# A nanobody against the ferric uptake regulation protein

The surface covered by this nanobody lay on the ferric uptake regulation protein of Alphaproteobacteria. It combined a helical face bearing acidic, aliphatic and aromatic side chains with neighbouring strands and their connecting loops. All structures and binding effects described here were computed, and none was measured.

Target sequence: MQADVLAVLQRRGAPMSAYEVLDQLRDGNPRLAPPTIYRALAALIESGSVHRLESLKAFVACRGERHRHVPIFSICEECGTVEEAVSRRITNELSRIAGQSGFAPVRHVIEVHGQCARCESKEAPA

Starting nanobody: EVQLVESGGGVVQPGGSLRLSCAASGFSIRNYILYWYRQAAGIERELIASIIPLVYTYYVDSVKGRFTISRDNSENTMYLQMNSLRAEDTGLYYCAAEDKRSEELFRLDYWGQGTLVTVSS

In silico complex, binder last:
């Protein structure tokens, strides 16, 4: 099941909701149930093969090599392009700031919404 | 009062077009993933198209290239443009909304009552 979910997300190349993943897989397995899908998504997120975009309640396959660093997502509100980056400096700074009050970070979610360079250049001469 | 109301269904000949609307009231669609489902007689509801808040659209294979989902946050309305209609497109069309802020992965918060589309010669 995990391999099937990952393959669906890889072929789409764009964020998908859990309902969309379920529907895509039901073409080959009409009795497929929601608990099976959310367990597969949870396992894929745990292994780093899939990322949840919290601001969209949607899932993407990881296109890069799995890293121990927190991903930083840049999401274009115009075309929907999702770019993934890593920055140890940003992650360290967030942990340092949280640590000033004794807070122990467990998980980071870093999602930036805006316009990609392509979309920004299209609007600039409007 | 919170509700979704579908409109635009009707009787059309094969090859024809219809445009469905799903108007929301009592909540803003901006924070929702929106879905169109279809139910033919004797069959369970099937997802046919959906749109995540920005521009991420999804279609089942049987409607790709013929149907276009869109949303207009300022009118608080979702649309389904249906072209090249076929007899197998006959059914009751529902819109549904999923709160993107909810942690529950499989919960549709609101459903419409449905609008009937009949494709017959």
């Amino acid at each position: 099941m995990q391999a099937d979910v990952l393959a669906v997300l890889q072929r789409r190349g764009a964020p998908m909701s859990a309902y969309e993943v379920l529907d895509q897989l039901r073409d080959g397995n009409p009795r497929l149930a929601p608990p099976t899908i959310y367990r597969a998504l949870a396992a894929l997120i745990e292994s780093g093969s899939v990322h949840r975009l919290e601001s969209l309640k949607a899932f993407v396959a990881c296109r890069g090599e799995r890293h121990r660093h927190v991903p930083i997502f840049s999401i274009c509100e115009e075309c929907g392009t999702v770019e993934e980056a890593v920055s140890r400096r940003i992650t360290n700074e967030l942990s340092r700031i949280a640590g000033q009050s004794g807070f122990a970070p467990v998980r980071h979610v870093i999602e930036v919404h805006g316009q990609c360079a392509r979309c920004e250049s299209k609007e600039a001469p409007a | 009062e919170v509700q979704l109301v579908e409109s635009g269904g009707g009787v059309v000949q094969p090859g024809g077009s219809l445009r469905l609307s799903c108007a929301a009231s009592g909540f803003s669609i901006r924070n929702y993933i929106l879905y169109w489902y279809r139910q033919a007689a004797g069959i369970e509801r099937e997802l046919i198209a959906s749109i995540i808040p920005l521009v991420y659209t999804y279609y089942v294979d049987s409607v790709k290239g013929r149907f276009t989902i869109s949303r207009d946050n300022s009118e608080n309305t979702m649309y389904l443009q249906m072209n090249s209609l076929r007899a197998e497109d006959t059914g009751l069309y529902y819109c549904a909304a999923e709160d993107k802020r909810s942690e529950e992965l499989f919960r549709l918060d609101y459903w419409g009552q449905g609008t009937l589309v009949t494709v017959s010669s």

Residues are numbered sequentially along each chain, without an antibody scheme. In the starting model, the binder's CDR2 lay across target P15 to Q24 and reached the loops around L56 and G80. CDR3 met target Y19, Y38 and K57, while CDR1 touched S17 and Y19.

## 1. I52R+V55R+Y56W

Introduced into CDR2, I52R+V55R+Y56W compromised the predicted affinity, and the starting sequence remained the working design. R52 exchanged packing against target M16, S17 and L56 for a salt bridge to E20, while R55 lost touch with target E78 and C79. W56 reached target A14 but gave up L56 and the hydrogen bond to the G80 backbone. The salt bridge apparently could not repay these combined losses.

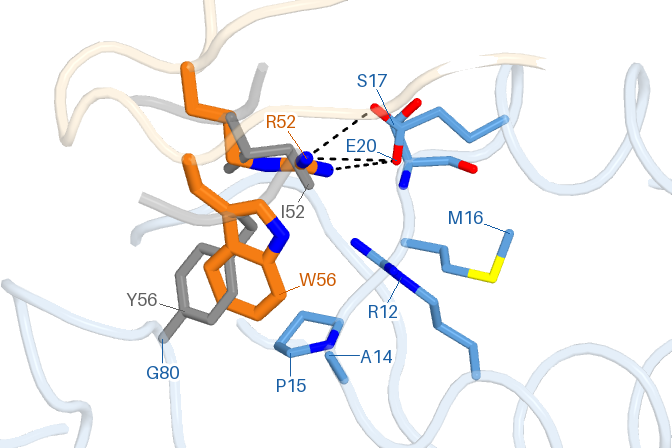
Y56W and I52R near target P15, M16, E20 and G80, with old side chains gray, new ones orange and target residues blue. Throughout, dashed lines are the polar contacts of just the one model drawn; the text follows the consensus of the predictions, so the two can differ.

## 2. L105I

Given L105I, the model expected essentially unaltered binding. This CDR3 residue still rested against target Y38 and F59 and added A18, while binder S102 lost its backbone hydrogen bond to target K57. The hydrophobic patch seemed to accept either isomer, and leucine was retained.

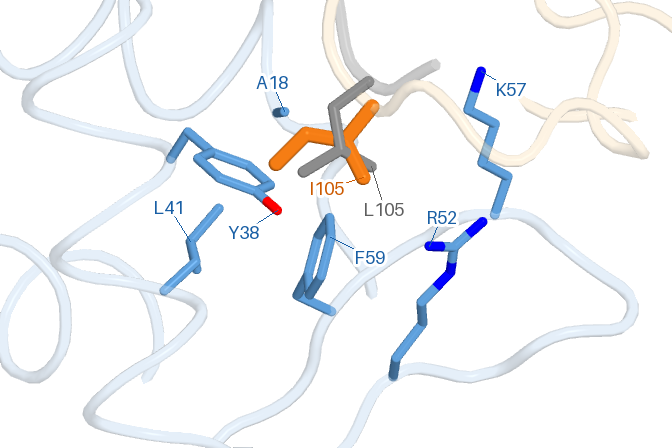
L105I beside target A18, Y38 and F59.

## 3. Y58R

Y58R was expected to weaken the complex greatly and was dropped. In CDR2, the tyrosine had lain against target R12, M16, E20 and D23 and hydrogen-bonded to D23 and Q24. The variant could not be placed reliably, suggesting that a positive charge, even near acidic residues, was no substitute for the ring and its hydroxyl.

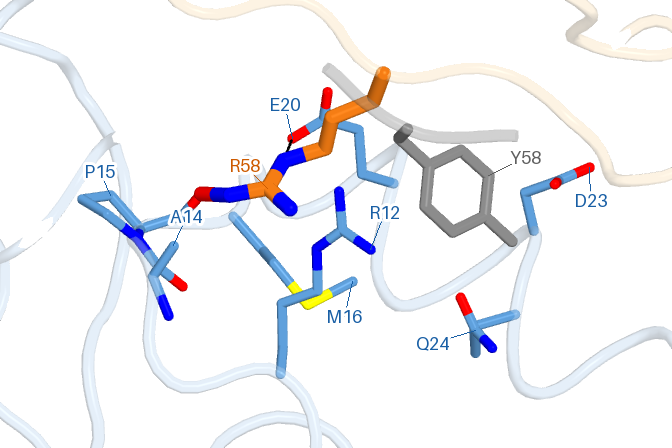
Y58R among target R12, M16, E20, D23 and Q24.

## 4. Y35F+I51L+L105I

The prediction for Y35F+I51L+L105I was severe impairment, with no dependable binding geometry, and the set was discarded. Phenylalanine lacked the hydroxyl through which Y35, in CDR1, had bonded to target S17. I51 had made no lasting target contact but might have supported CDR2. Since L105I alone was tolerated, suspicion fell on the other two substitutions.

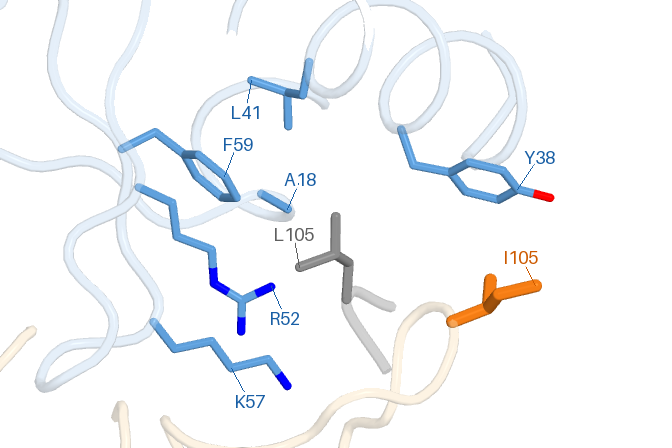
L105I near target A18, Y38 and F59, with the variant laid onto the earlier design's pose.

## 5. S50V

S50V yielded a binder predicted to grip far less firmly than the working design, so serine stayed. This CDR2 residue had touched and hydrogen-bonded to target E20, and the variant found no convincing placement. Valine probably deprived the carboxylate of a donor while crowding it with nonpolar bulk.

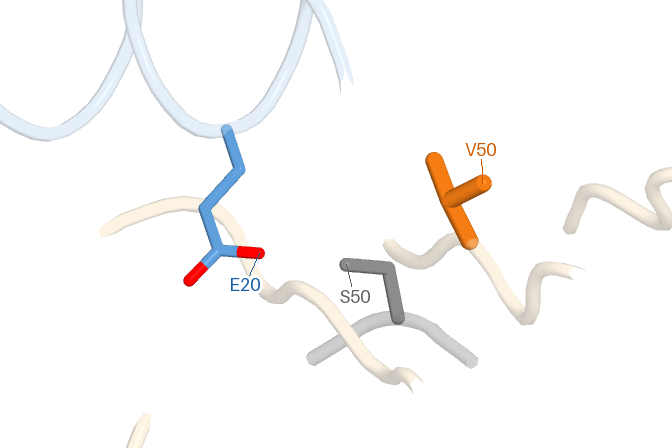
S50V beside target E20.

## 6. I52R+L54N+E103H

I52R+L54N+E103H lowered the computed affinity and was not kept. In CDR2, R52 traded its predecessor's packing for a hydrogen bond to the target's L56 backbone. N54 only grazed target L56, where leucine had covered L56 and E77, and H103 remained peripheral in CDR3. As in round 1, binder S50 stopped packing against target E20, hinting that arginine at 52 disturbed its neighbours.

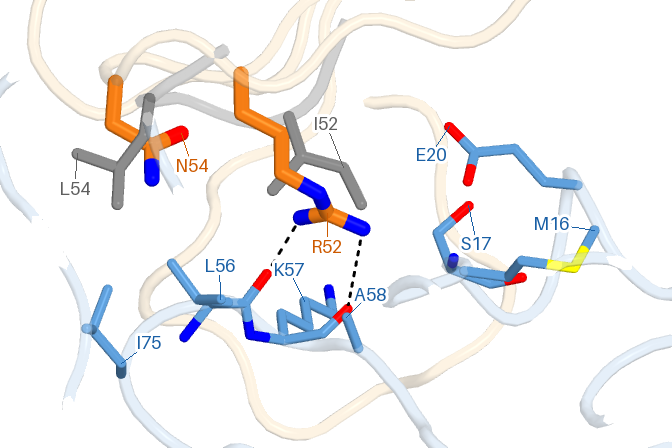
I52R and L54N near target M16, S17, E20 and L56.

## 7. R30S

Given R30S, the model expected improved binding, and this variant became the working design. Neither residue at this CDR1 position made a persistent target contact, and binder V55 lost its packing against target E78. The contacts did not explain the gain.

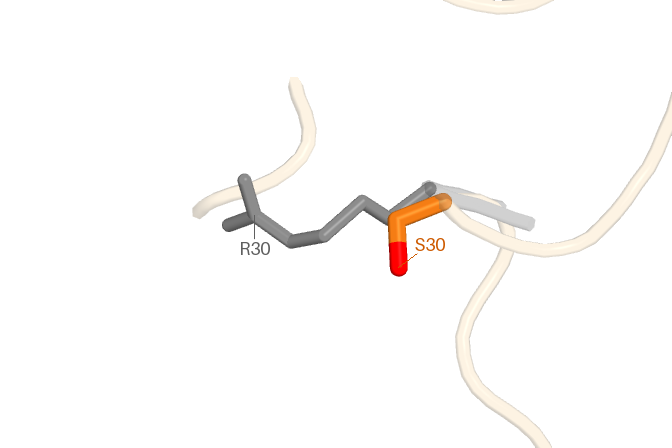
R30S, with no target residue close enough to be drawn.

## 8. Y35F+S102D+R107K

Y35F+S102D+R107K was expected to weaken the complex sharply and was set aside, with no trustworthy structure obtained. The hydroxyl facing target S17 was again missing. In CDR3, S102 had bonded to target R52 and K57, and R107 to target Y19, both through backbone atoms that the substitutions retained. Y35F was thus a plausible but unproven cause.

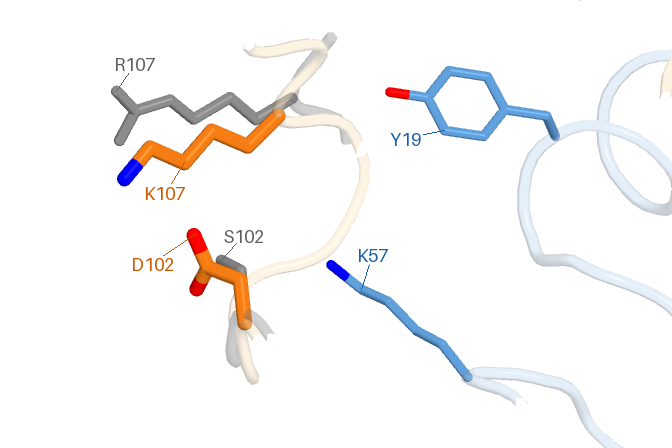
S102D and R107K near target Y19 and K57.

## 9. E98A

For E98A, the computed verdict was a large impairment, and glutamate was retained. This CDR3 side chain had packed against target Y19 and K57 and formed a salt bridge with the lysine. Alanine offered neither the charge nor the reach, which probably explained why no clear binding mode emerged.

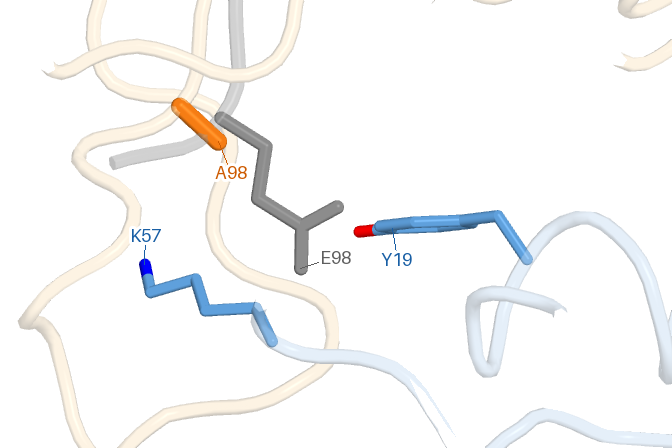
E98A beside target Y19 and K57.

## 10. Y58W+E98G+L105I

Y58W+E98G+L105I yielded a much weaker predicted grip and was rejected. The complex could not be modelled with confidence. Glycine removed the carboxylate paired with target K57, while tryptophan replaced the tyrosine bonded to target D23 and Q24. Round 9 suggested that losing E98 could suffice, leaving tryptophan's own effect unknown.

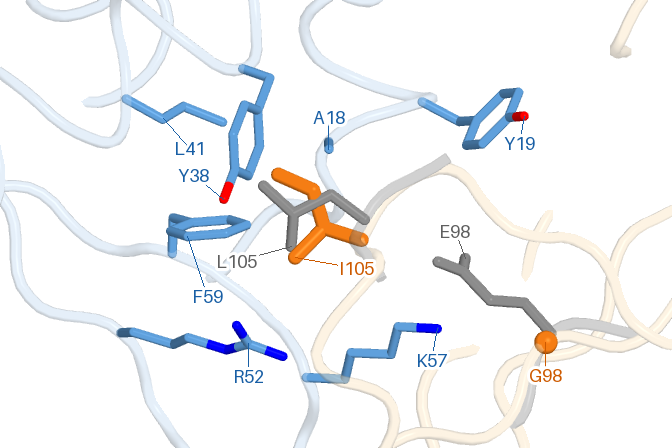
L105I and E98G near target Y19, Y38, K57 and F59.

## 11. E98L+S102G+L105R

Introduced into CDR3, E98L+S102G+L105R severely compromised the predicted affinity and was abandoned. With no reliable pose, the causes could only be inferred. Leucine could not form the salt bridge to target K57, glycine may have loosened the loop, and arginine brought charge to the aromatic patch of target Y38 and F59.

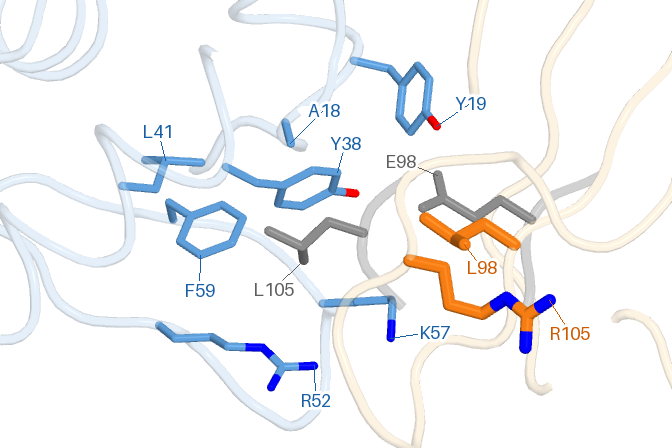
L105R and E98L near target Y19, Y38, K57 and F59.

## 12. K100L

With K100L, the model expected better binding, and the substitution joined R30S in the working design. The CDR3 lysine had hydrogen-bonded to the backbone of target S55, whereas leucine settled against target L56. This nonpolar contact apparently outweighed the loss of both that bond and one from the binder's S102 backbone to target R52.

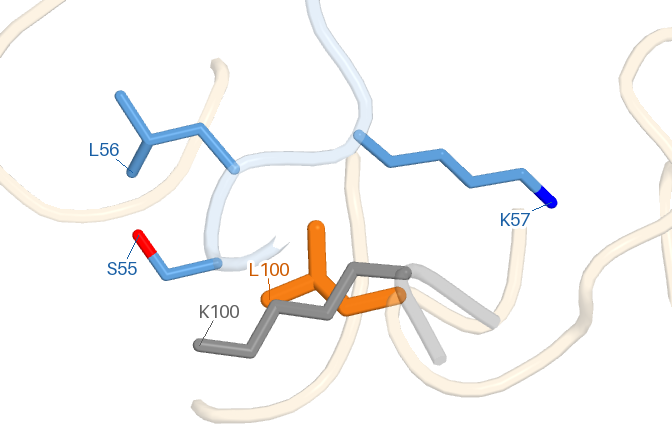
K100L beside target S55, L56 and K57.

## 13. L108I

L108I was expected to leave the complex about as stable as before, and the working design stood. Both isomers packed against target Y19, suggesting that branching mattered little at this CDR3 position. Binder S102 exchanged its backbone hydrogen bond to target K57 for one from its side chain.

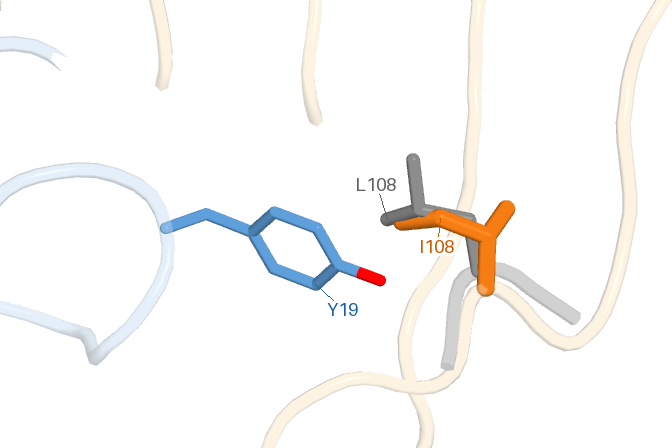
L108I beside target Y19.

## 14. L54N+F106I+R107M

The forecast for L54N+F106I+R107M was a major impairment, and it was not adopted. In CDR3, F106 had nestled among target A18, Y19, L22, P34, I37 and Y38, but isoleucine merely brushed Y19 and Y38. M107 preserved the backbone bond to target Y19, while N54 scarcely reached target E77. Underfilling the hydrophobic pocket seemed the likeliest cause, though F106I was not tested alone.

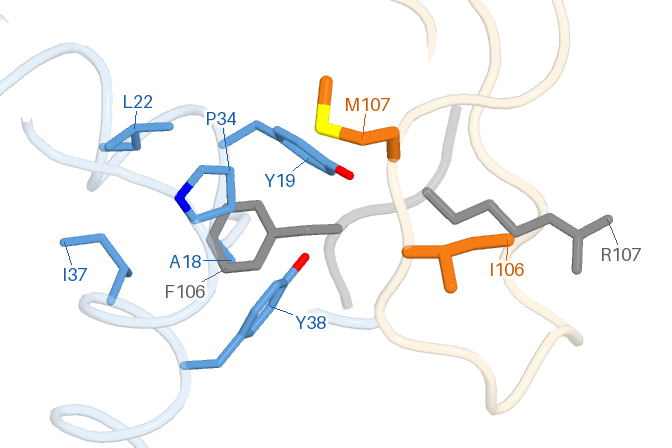
F106I and R107M among target A18, Y19, L22, P34, I37 and Y38.

## 15. L54G+Y56N+E103D

L54G+Y56N+E103D gave a binder predicted to hold less firmly than the working design, which was kept. G54 lost contact with target E77. N56 preserved the hydrogen bond to the target's G80 backbone but no longer covered P15 and L56, and D103 only skimmed target R52. Smaller CDR2 side chains probably cost more than was gained elsewhere, such as binder I33 meeting target K57.

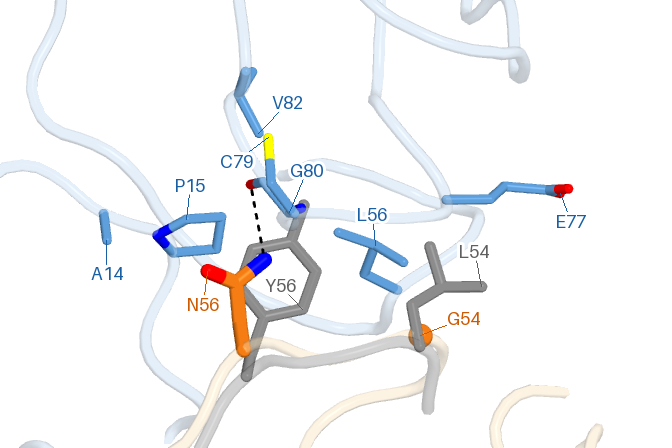
Y56N and L54G near target P15, L56, E77 and G80.

## 16. P53G+L100I+L108I

Introduced together, P53G+L100I+L108I improved the predicted affinity and entered the working design. I100 packed against target K57 as well as L56, I108 added a backbone hydrogen bond to target Y19, and G53 in CDR2 gave up a faint contact with target L56.

Elsewhere, binder I33 met target K57 and S102 regained its bond to target R52. Binder L54 and V55 released target E77 and C79, and F106 lost its backbone bond to target Y19. Closer packing around K57 may have helped, but no substitution could be credited individually, and L108I alone had been neutral.

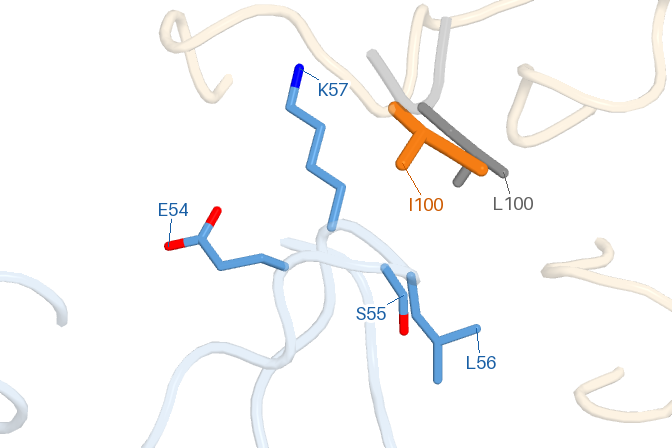
L100I beside target E54, S55, L56 and K57.

## 17. Y35N+E103R+I108R

Given Y35N+E103R+I108R, the model expected greatly diminished binding, and the set was discarded. N35 lost hold of target S17 and Y19, while R108 still touched Y19 but lacked the backbone bond. R103 gained a salt bridge to target E54 but approached the target's own R52 and R107. Lost packing and charge repulsion may both have contributed.

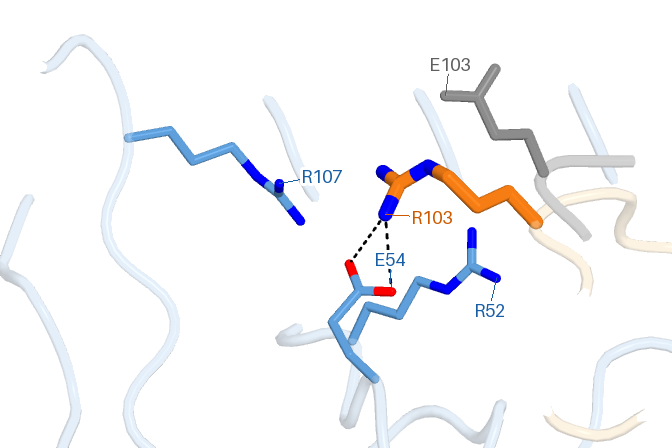
E103R near target R52, E54 and R107.

## The final design

The best design came from round 16 and carried R30S+P53G+K100I+L108I. Its interface was modelled with confidence, and its predicted binding was far better than that of the starting nanobody.

Final sequence: EVQLVESGGGVVQPGGSLRLSCAASGFSISNYILYWYRQAAGIERELIASIIGLVYTYYVDSVKGRFTISRDNSENTMYLQMNSLRAEDTGLYYCAAEDIRSEELFRIDYWGQGTLVTVSS

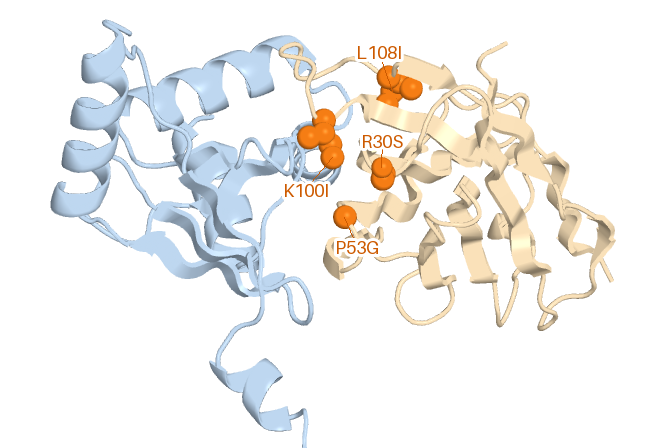
The whole final complex, with the target pale blue, the binder pale orange and side chains that differ from the start as orange spheres.

## What the target favored

The predictions most clearly favored three polar matches, each tested by a single substitution: a small hydroxyl at binder position 50 for target E20, tyrosine at 58 for target D23 and Q24, and glutamate at 98 for target K57. Combined substitutions gave less direct support to binder Y35 against target S17 and Y19, F106 in the helical pocket, and substantial nonpolar or aromatic side chains at 52, 54 and 56.

Leucine or isoleucine suited binder position 100 beside target L56, 105 beside target Y38 and F59, and 108 beside target Y19. Serine was preferred to arginine at binder position 30, for no visible reason.

The predictions disfavored removing the polar partners or shrinking the aromatic contacts. Every variant that placed arginine at the interface also fared worse, usually alongside other substitutions, and even when it formed a new salt bridge.